The target was a LuxR family transcriptional regulator from Brevibacillus laterosporus.

Target sequence: MDQALSLPITLIVAPACYGKTTSVGLWIKENQKCVGWLSLDTQDNEYIRFWSHLIASLEVVLPGVTEKCSLILDRGYQDSFSLINTLIEHMQLVKKTVVFVLDDLHVIYRNDILESLTWLIEYLPHHVHLLVTARTDPPLPIVKWRARGQIASKVSPSVHLQM

Starting minibinder sequence: SPHVHVSTIEEGKEEFAAIEKELKEKGADGMSEKEAKDLYLKMQSALESFYENNLGDPEAEELYKKAHKLMVNVHAAYGEVKDKKRNQ

Co-folded model of the target and the binder:
Amino acid sequence: MDQALSLPITLIVAPACYGKTTSVGLWIKENQKCVGWLSLDTQDNEYIRFWSHLIASLEVVLPGVTEKCSLILDRGYQDSFSLINTLIEHMQLVKKTVVFVLDDLHVIYRNDILESLTWLIEYLPHHVHLLVTARTDPPLPIVKWRARGQIASKVSPSVHLQM
Amino acid sequence: SPHVHVSTIEEGKEEFAAIEKELKEKGADGMSEKEAKDLYLKMQSALESFYENNLGDPEAEELYKKAHKLMVNVHAAYGEVKDKKRNQ
Repeated sequence: MDQALSLPITLIVAPACYGKTTSVGLWIKENQKCVGWLSLDTQDNEYIRFWSHLIASLEVVLPGVTEKCSLILDRGYQDSFSLINTLIEHMQLVKKTVVFVLDDLHVIYRNDILESLTWLIEYLPHHVHLLVTARTDPPLPIVKWRARGQIASKVSPSVHLQM
Repeated sequence: SPHVHVSTIEEGKEEFAAIEKELKEKGADGMSEKEAKDLYLKMQSALESFYENNLGDPEAEELYKKAHKLMVNVHAAYGEVKDKKRNQ
């Protein structure tokens, strides 16, 4: 888990019931991190809902982010660049390590969400780390990120076939 | 196994076209959950091997952009199949 803080994104892929969510939660408690956490379900396949929930989950690690983003978010996907840029600018104001978790990202399939999330990940500040759990690889540009050394991939102890 | 290996840009063009044709002909309504999952795993393995085997080629970068959009569409069809099962 210490290796996860050296890279922008850590992807934990394992089948259901392999303890990936529990493993991340225990790592957080052991390291006493203040962490934004969003557990996703299929209802989060709507752009405004997804980003509203994500921004709300980030408030604990990025105080004031919800207020700063609220008006941009109401404009929807056509203003996603402004939303992502505002998030990144706010992250840059926080000097300590920021960690946030997207749990069950495999349930997200909407292109407007995946494109905006890709932009966020590609421009994350050095001190901001994203942990992702999923049952299958999400449809993100993982192969490009792996080629650039931007992604750490971890499998649960019981599954090593995901690569 | 649904997984495939793509070595060249021409193999990539052929494989992505075959996946796109299958998605278009069947749609989410025409696939079982297993068929949709298998199509997504095939798409992922094809895209991954294609990109790794053709790093740095501008033509490969252009094909990757198109293939990535196809991957998103295949994943969305798989999501639709799973949602219909959940709503039963």

The structures and binding outcomes described here were all predicted by computation, and none was measured in an assay.

## Variant 1: L55E and K82L

Introducing L55E and K82L was predicted to lower binding sharply relative to the starting design, which remained the running best. The binder's Leu55, in a loop, had only grazed the target's Ala147, and Lys82, in helix 3, had only grazed the target's His106. The variant had no reliable bound structure. Such marginal contacts did not explain so large a loss, and neither replacement could be singled out.

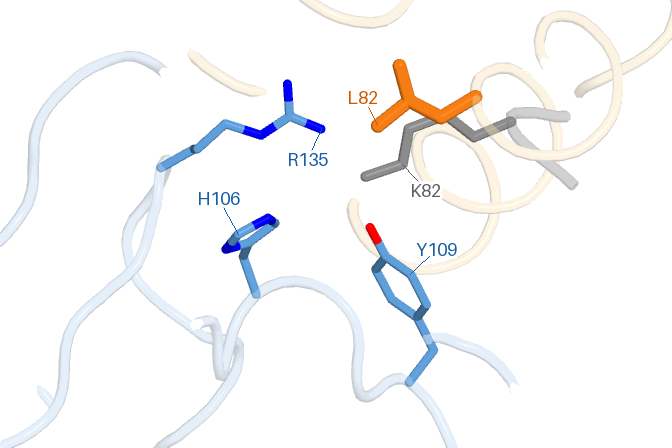
Close-up of K82L near the target's His106, Tyr109 and Arg135, with the old side chain in gray, the new one in orange and the target's residues in blue. Here and below, any dashes link polar atoms that lie close in one sampled model; the discussion ignores those that don't recur across predictions.

## Variant 2: Y51N

In terms of predicted binding, Y51N made the binder far inferior to the running best. Tyr51, in binder helix 2, had rested against the target's Val143 and Lys144; with asparagine, the binder could not be placed with confidence. An aromatic ring can cover both a valine and the hydrocarbon stem of a lysine, and the small, polar amide probably offered too little surface to do so.

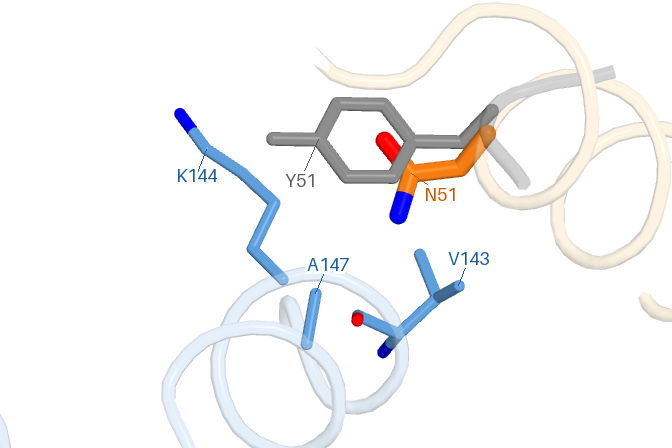
Y51N, laid onto the earlier design's pose, with the target's Val143, Lys144 and Ala147.

## Variant 3: E61W

The E61W variant was expected to bind much more weakly than the running best. Glu61, in binder helix 3, had formed a salt bridge with the target's Lys144, and no dependable complex emerged with tryptophan there. The replacement removed the negative charge facing that lysine and added a bulky ring, either of which could have been responsible.

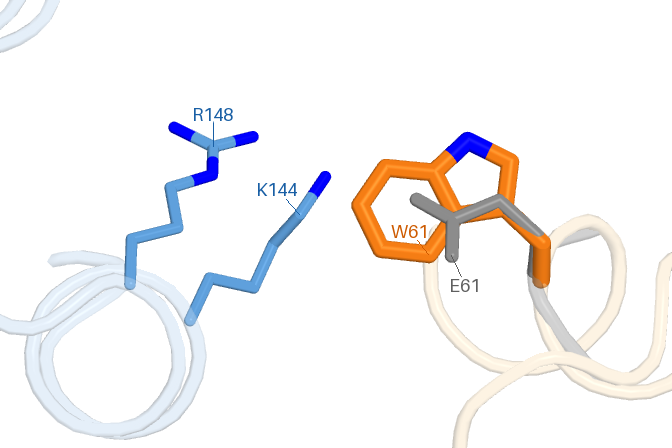
E61W, superimposed on the earlier design's pose, with the target's Lys144 and Arg148.

## Variant 4: E52A and V72I

There was reason to expect that E52A with V72I made binding weaker. In binder helix 2, Glu52 had leaned on the target's Val143, whereas alanine kept no lasting contact. In helix 3, Val72 had touched the target's Asn111 and Leu114; isoleucine kept Leu114 but exchanged Asn111 for Pro139. The loss may have come from uncovering part of Val143, from the shifted packing at position 72, or from both.

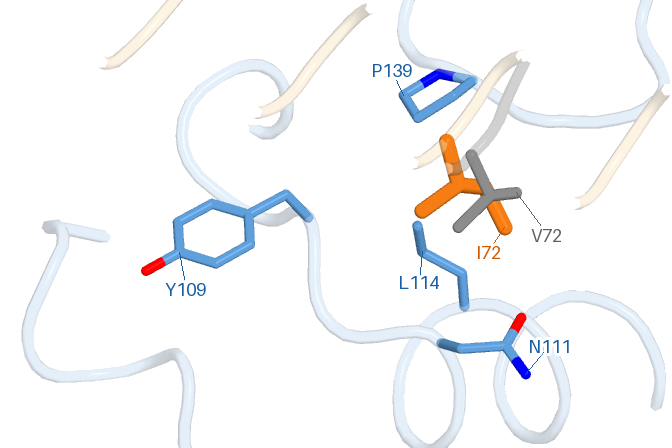
V72I among the target's Tyr109, Asn111, Leu114 and Pro139.

## Variant 5: H75V

Introducing H75V was predicted to lower binding greatly. From binder helix 3, His75 had hydrogen-bonded to the backbone of the target's His106 while lying against Tyr109 and Pro139. The valine variant found no convincing position on the target. Valine is shorter than histidine and its side chain cannot hydrogen-bond, so it plausibly failed to span these target loops.

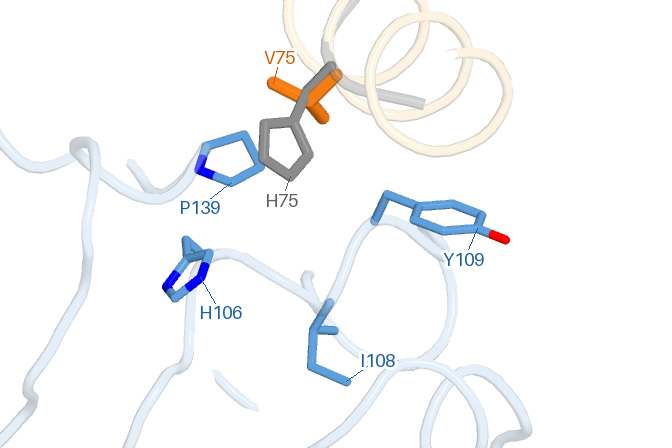
H75V, laid onto the earlier design's pose, with the target's His106, Ile108, Tyr109 and Pro139.

## Variant 6: Y40I

For predicted binding, Y40I left the binder far behind the running best. Tyr40, in binder helix 2, had made a hydrogen bond to the backbone of the target's Asp137 and nestled against Pro139. With isoleucine the binding arrangement became uncertain. Isoleucine has neither the hydroxyl nor the flat ring, suggesting that hydrophobicity alone was not enough beside this loop.

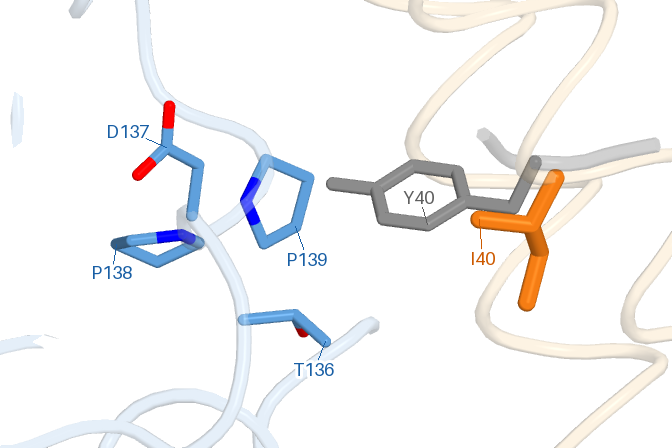
Y40I beside the target's Thr136, Asp137, Pro138 and Pro139.

## Variant 7: V72A and D83Y

The variant carrying V72A and D83Y was expected to bind far more weakly than the running best. In binder helix 3, Val72 had met the target's Asn111 and Leu114, while Asp83 had only brushed Thr42 and Tyr109. No trustworthy complex was obtained. Alanine may have left a gap over Leu114, or tyrosine may have crowded the edge of the interface; the pairing left this open.

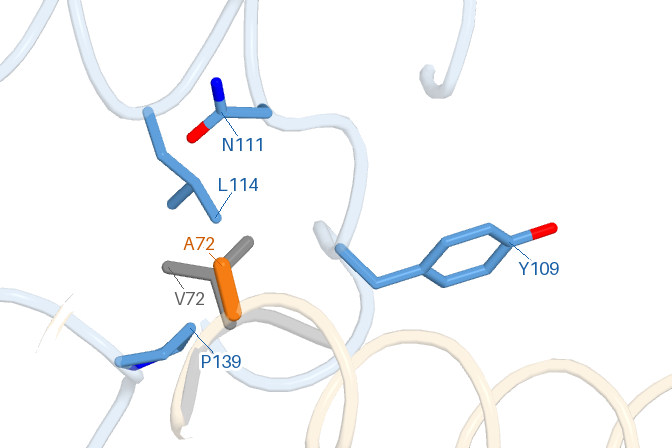
V72A, overlaid on the earlier design's pose, with the target's Tyr109, Asn111, Leu114 and Pro139.

## Variant 8: L55D and A76P

There was reason to expect much weaker binding with L55D and A76P. The binder's Leu55 had made little contact with the target's Ala147, and Ala76, in helix 3, had sat against the target's Tyr109. The variant had no well-defined binding mode. Proline lacks the backbone NH that a helix needs and could have distorted helix 3 next to His75. However, this was also the second unfavorable variant with an acid at position 55, so that replacement could not be dismissed.

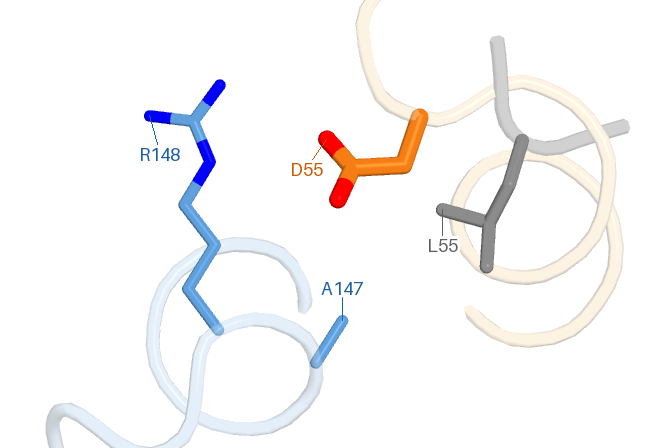
L55D near the target's Ala147 and Arg148.

## Variant 9: V72M and D83E

Introducing V72M and D83E was predicted to raise binding, and this variant became the running best, with both replacements carried forward. The binder's Met72 retained valine's contacts with the target's Asn111 and Leu114 and also reached Glu115. Glu83 settled against the target's Tyr109, where Asp83 had only skimmed that residue and Thr42.

Both replacements lengthened a side chain while preserving its character. Flexible, unbranched methionine may have followed the target helix better than valine, isoleucine or alanine, and glutamate's extra methylene may have closed the gap to Tyr109. Neither was tried alone, so the gain belonged to the pair.

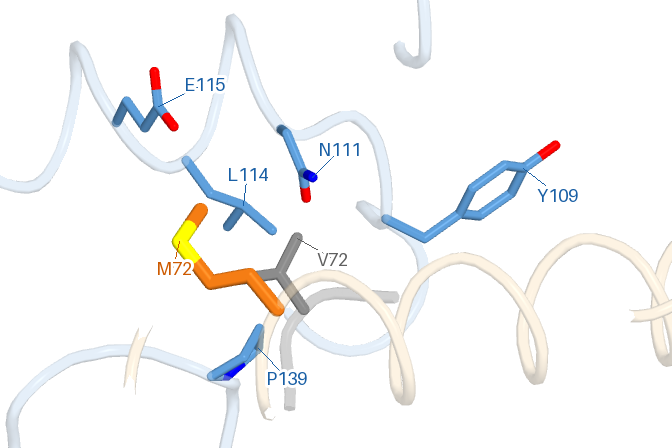
V72M among the target's Tyr109, Asn111, Leu114, Glu115 and Pro139.

## Variant 10: Q44P and A76T

In terms of predicted binding, Q44P with A76T made the binder much worse than the running best. Gln44, in binder helix 2, had hydrogen-bonded to the backbone of the target's Asp137, and Ala76 now lay only lightly against the target's Tyr109 and Asn111. The variant could not be positioned reliably. Proline removed the bonding amide and may have bent helix 2, while β-branched threonine may have fitted poorly where alanine had been. Their effects could not be separated.

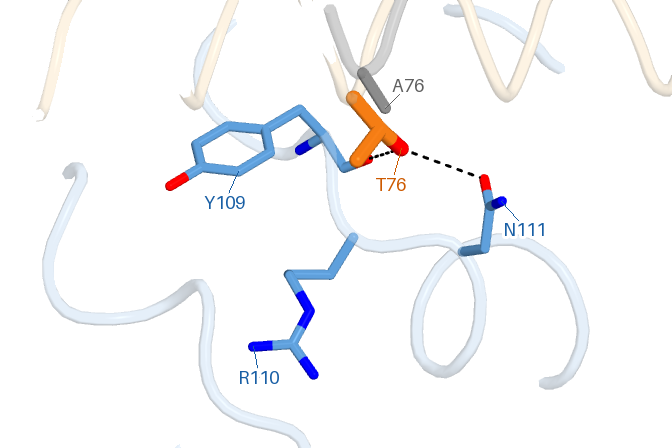
A76T beside the target's Tyr109, Arg110 and Asn111.

## Variant 11: L55F and G79L

The L55F and G79L variant was expected to bind far less tightly than the running best. The binder's Leu55 had been in slight contact with the target's Ala147, and Gly79, in helix 3, with the target's Tyr109. No credible complex was modelled. Both replacements added bulk, and a side chain in place of glycine might have held the helix away from the Tyr109 loop, although phenylalanine could also have contributed.

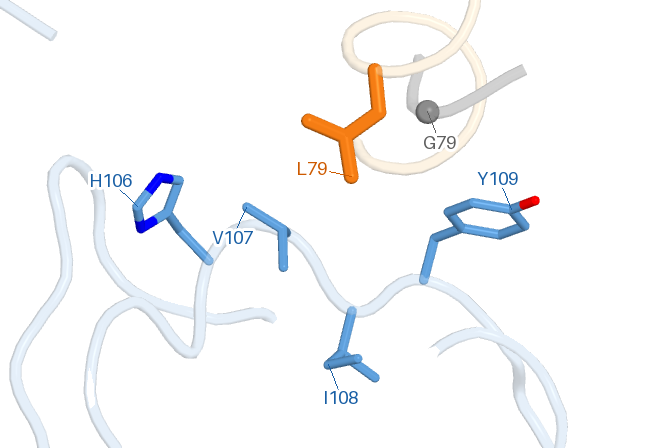
G79L beside the target's His106, Val107, Ile108 and Tyr109.

## Variant 12: H68L

There was reason to expect that H68L made binding much weaker. His68, in binder helix 3, had lain against the target's Leu140 and Pro141, and leucine touched the same residues, so the contacts did not account for the loss. Histidine's flat shape or its polar ring nitrogens may have suited this loop in a way that leucine could not, even against nonpolar side chains.

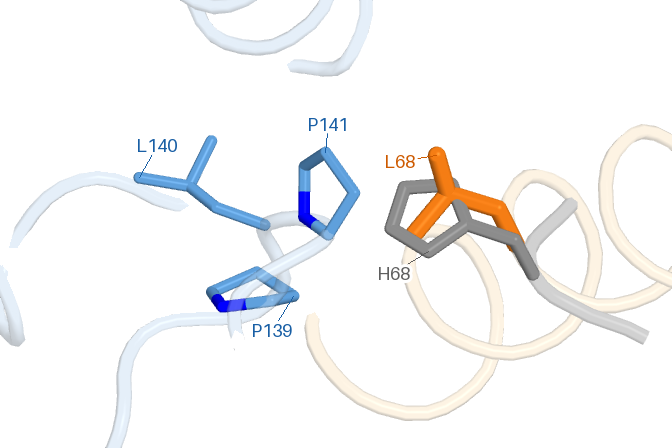
H68L against the target's Pro139, Leu140 and Pro141.

## Variant 13: G79F and E83Q

Introducing G79F and E83Q was predicted to lower binding steeply. Where the binder's Gly79 had scarcely met the target's Tyr109, phenylalanine pressed against Thr42, Val107 and Tyr109. Meanwhile Gln83 lost glutamate's packing with Tyr109 and only brushed Thr42. The new ring may have displaced residue 83, or the loss of charge may have mattered in itself. Either way, touching more of the target did not improve the prediction, and both variants that enlarged position 79 fared poorly.

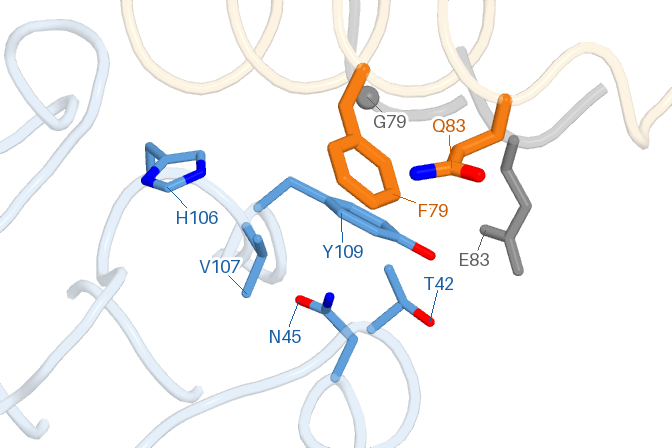
G79F and E83Q with the target's Thr42, Asn45, His106, Val107 and Tyr109.

## Variant 14: H75Y

In terms of predicted binding, H75Y made the binder superior to the running best, and it was carried forward alongside V72M and D83E. By this stage the binder's His75 still touched the target's Tyr109 and Pro139 but no longer showed its hydrogen bond to the His106 backbone. Tyrosine kept the packing and restored that bond. Elsewhere, the binder's Gln44 gained packing against the target's Asp137.

Tyrosine's larger ring and more distant hydroxyl probably spanned the site better. Together with the result for valine, this suggested that position 75 needed an aromatic side chain with a polar group able to reach the target's backbone.

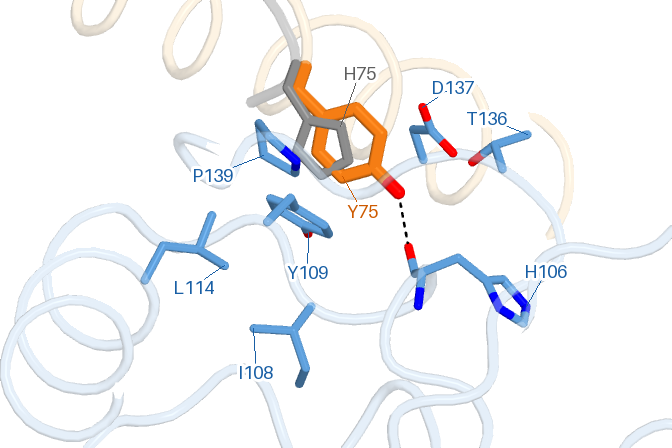
H75Y among the target's His106, Ile108, Tyr109, Leu114, Thr136, Asp137 and Pro139.

## Variant 15: H68L and M71S

The variant with H68L and M71S was expected to bind much more weakly than the running best. The binder's His68 now hydrogen-bonded to the backbone of the target's Pro139 as well as touching Leu140 and Pro141, and Met71, also in helix 3, lay against Pro139. The variant had no dependable bound structure. Leucine could not supply that bond, and serine was probably too short to cover the proline. Since H68L alone had already been very unfavorable in the previous running best, the cost of M71S remained unknown.

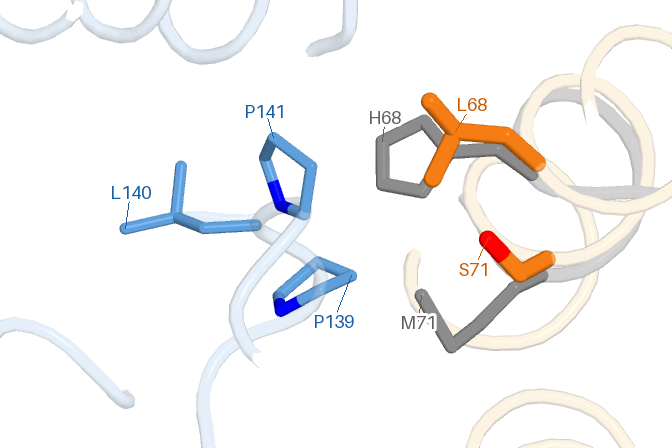
H68L and M71S, laid onto the earlier design's pose, with the target's Pro139, Leu140 and Pro141.

## Variant 16: Y51T

There was reason to expect that Y51T made binding far weaker. The binder's Thr51 kept tyrosine's contact with the target's Val143 but lost Lys144. Elsewhere in the binder, Glu52 lost both its packing with Val143 and its salt bridge to Arg146, Gln44 lost its packing with Asp137, and Leu55 came to rest on Ala147. These scattered changes suggested that helix 2 had shifted against the target. As with asparagine, a small side chain seemed unable to fill the space the ring had occupied.

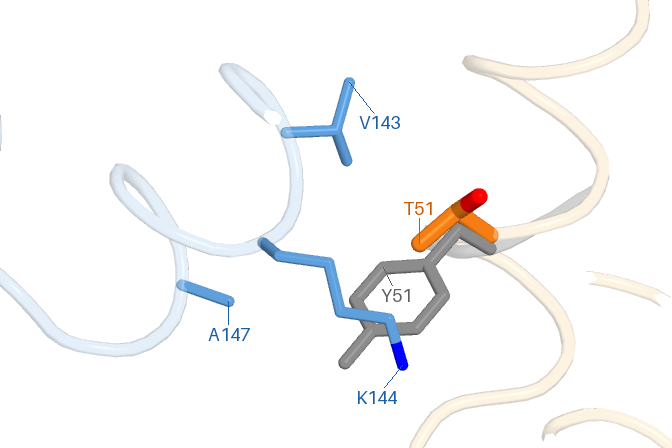
Y51T with the target's Val143, Lys144 and Ala147.

## The resulting design

The best design overall was variant 14, carrying V72M, H75Y and D83E. It was predicted to bind far better than the starting design, with a confidently modelled interface.

Final minibinder sequence: SPHVHVSTIEEGKEEFAAIEKELKEKGADGMSEKEAKDLYLKMQSALESFYENNLGDPEAEELYKKAHKLMMNVYAAYGEVKEKKRNQ

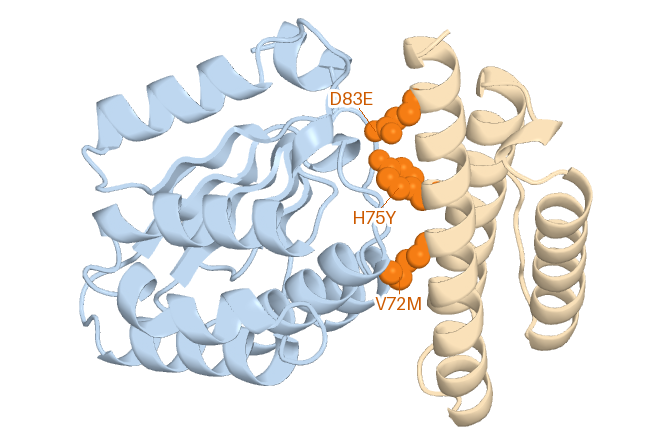
The whole final complex, with the target in pale blue, the binder in pale orange and the side chains that differ from the start as orange spheres.

## What the predictions favored

Binder helices 2 and 3 carried the interface. Along the target's loop from Asp137 to Pro141, the predictions favored rings that could also hydrogen-bond to backbone: the binder's Tyr40 to Asp137, and His68 to Pro139. The binder's Gln44 and Met71 added packing there.

At the target's Val143, Lys144 and Arg146, they favored aromatic cover flanked by acids. The binder's Tyr51 and Tyr64 covered the valine and lysine, Glu61 paired with Lys144, and Glu48 and Glu52 paired with Arg146. Tyr64 and Glu48 were never varied.

From the target's His106 to Glu115, they favored reach: tyrosine at binder position 75 and, as a pair, methionine at 72 and glutamate at 83. In the final model, Glu83 also hydrogen-bonded to the target's Tyr109, while the binder's untested Lys69 and Asn73 formed a salt bridge with Glu115 and a hydrogen bond with Asn111, respectively.

The predictions argued against aliphatic replacements at binder positions 40, 68 and 75, small side chains at 51, and tryptophan in place of Glu61. On weaker evidence, drawn only from paired replacements, they also disfavored proline within the contacting helices, bulk at 79 and changes to Leu55.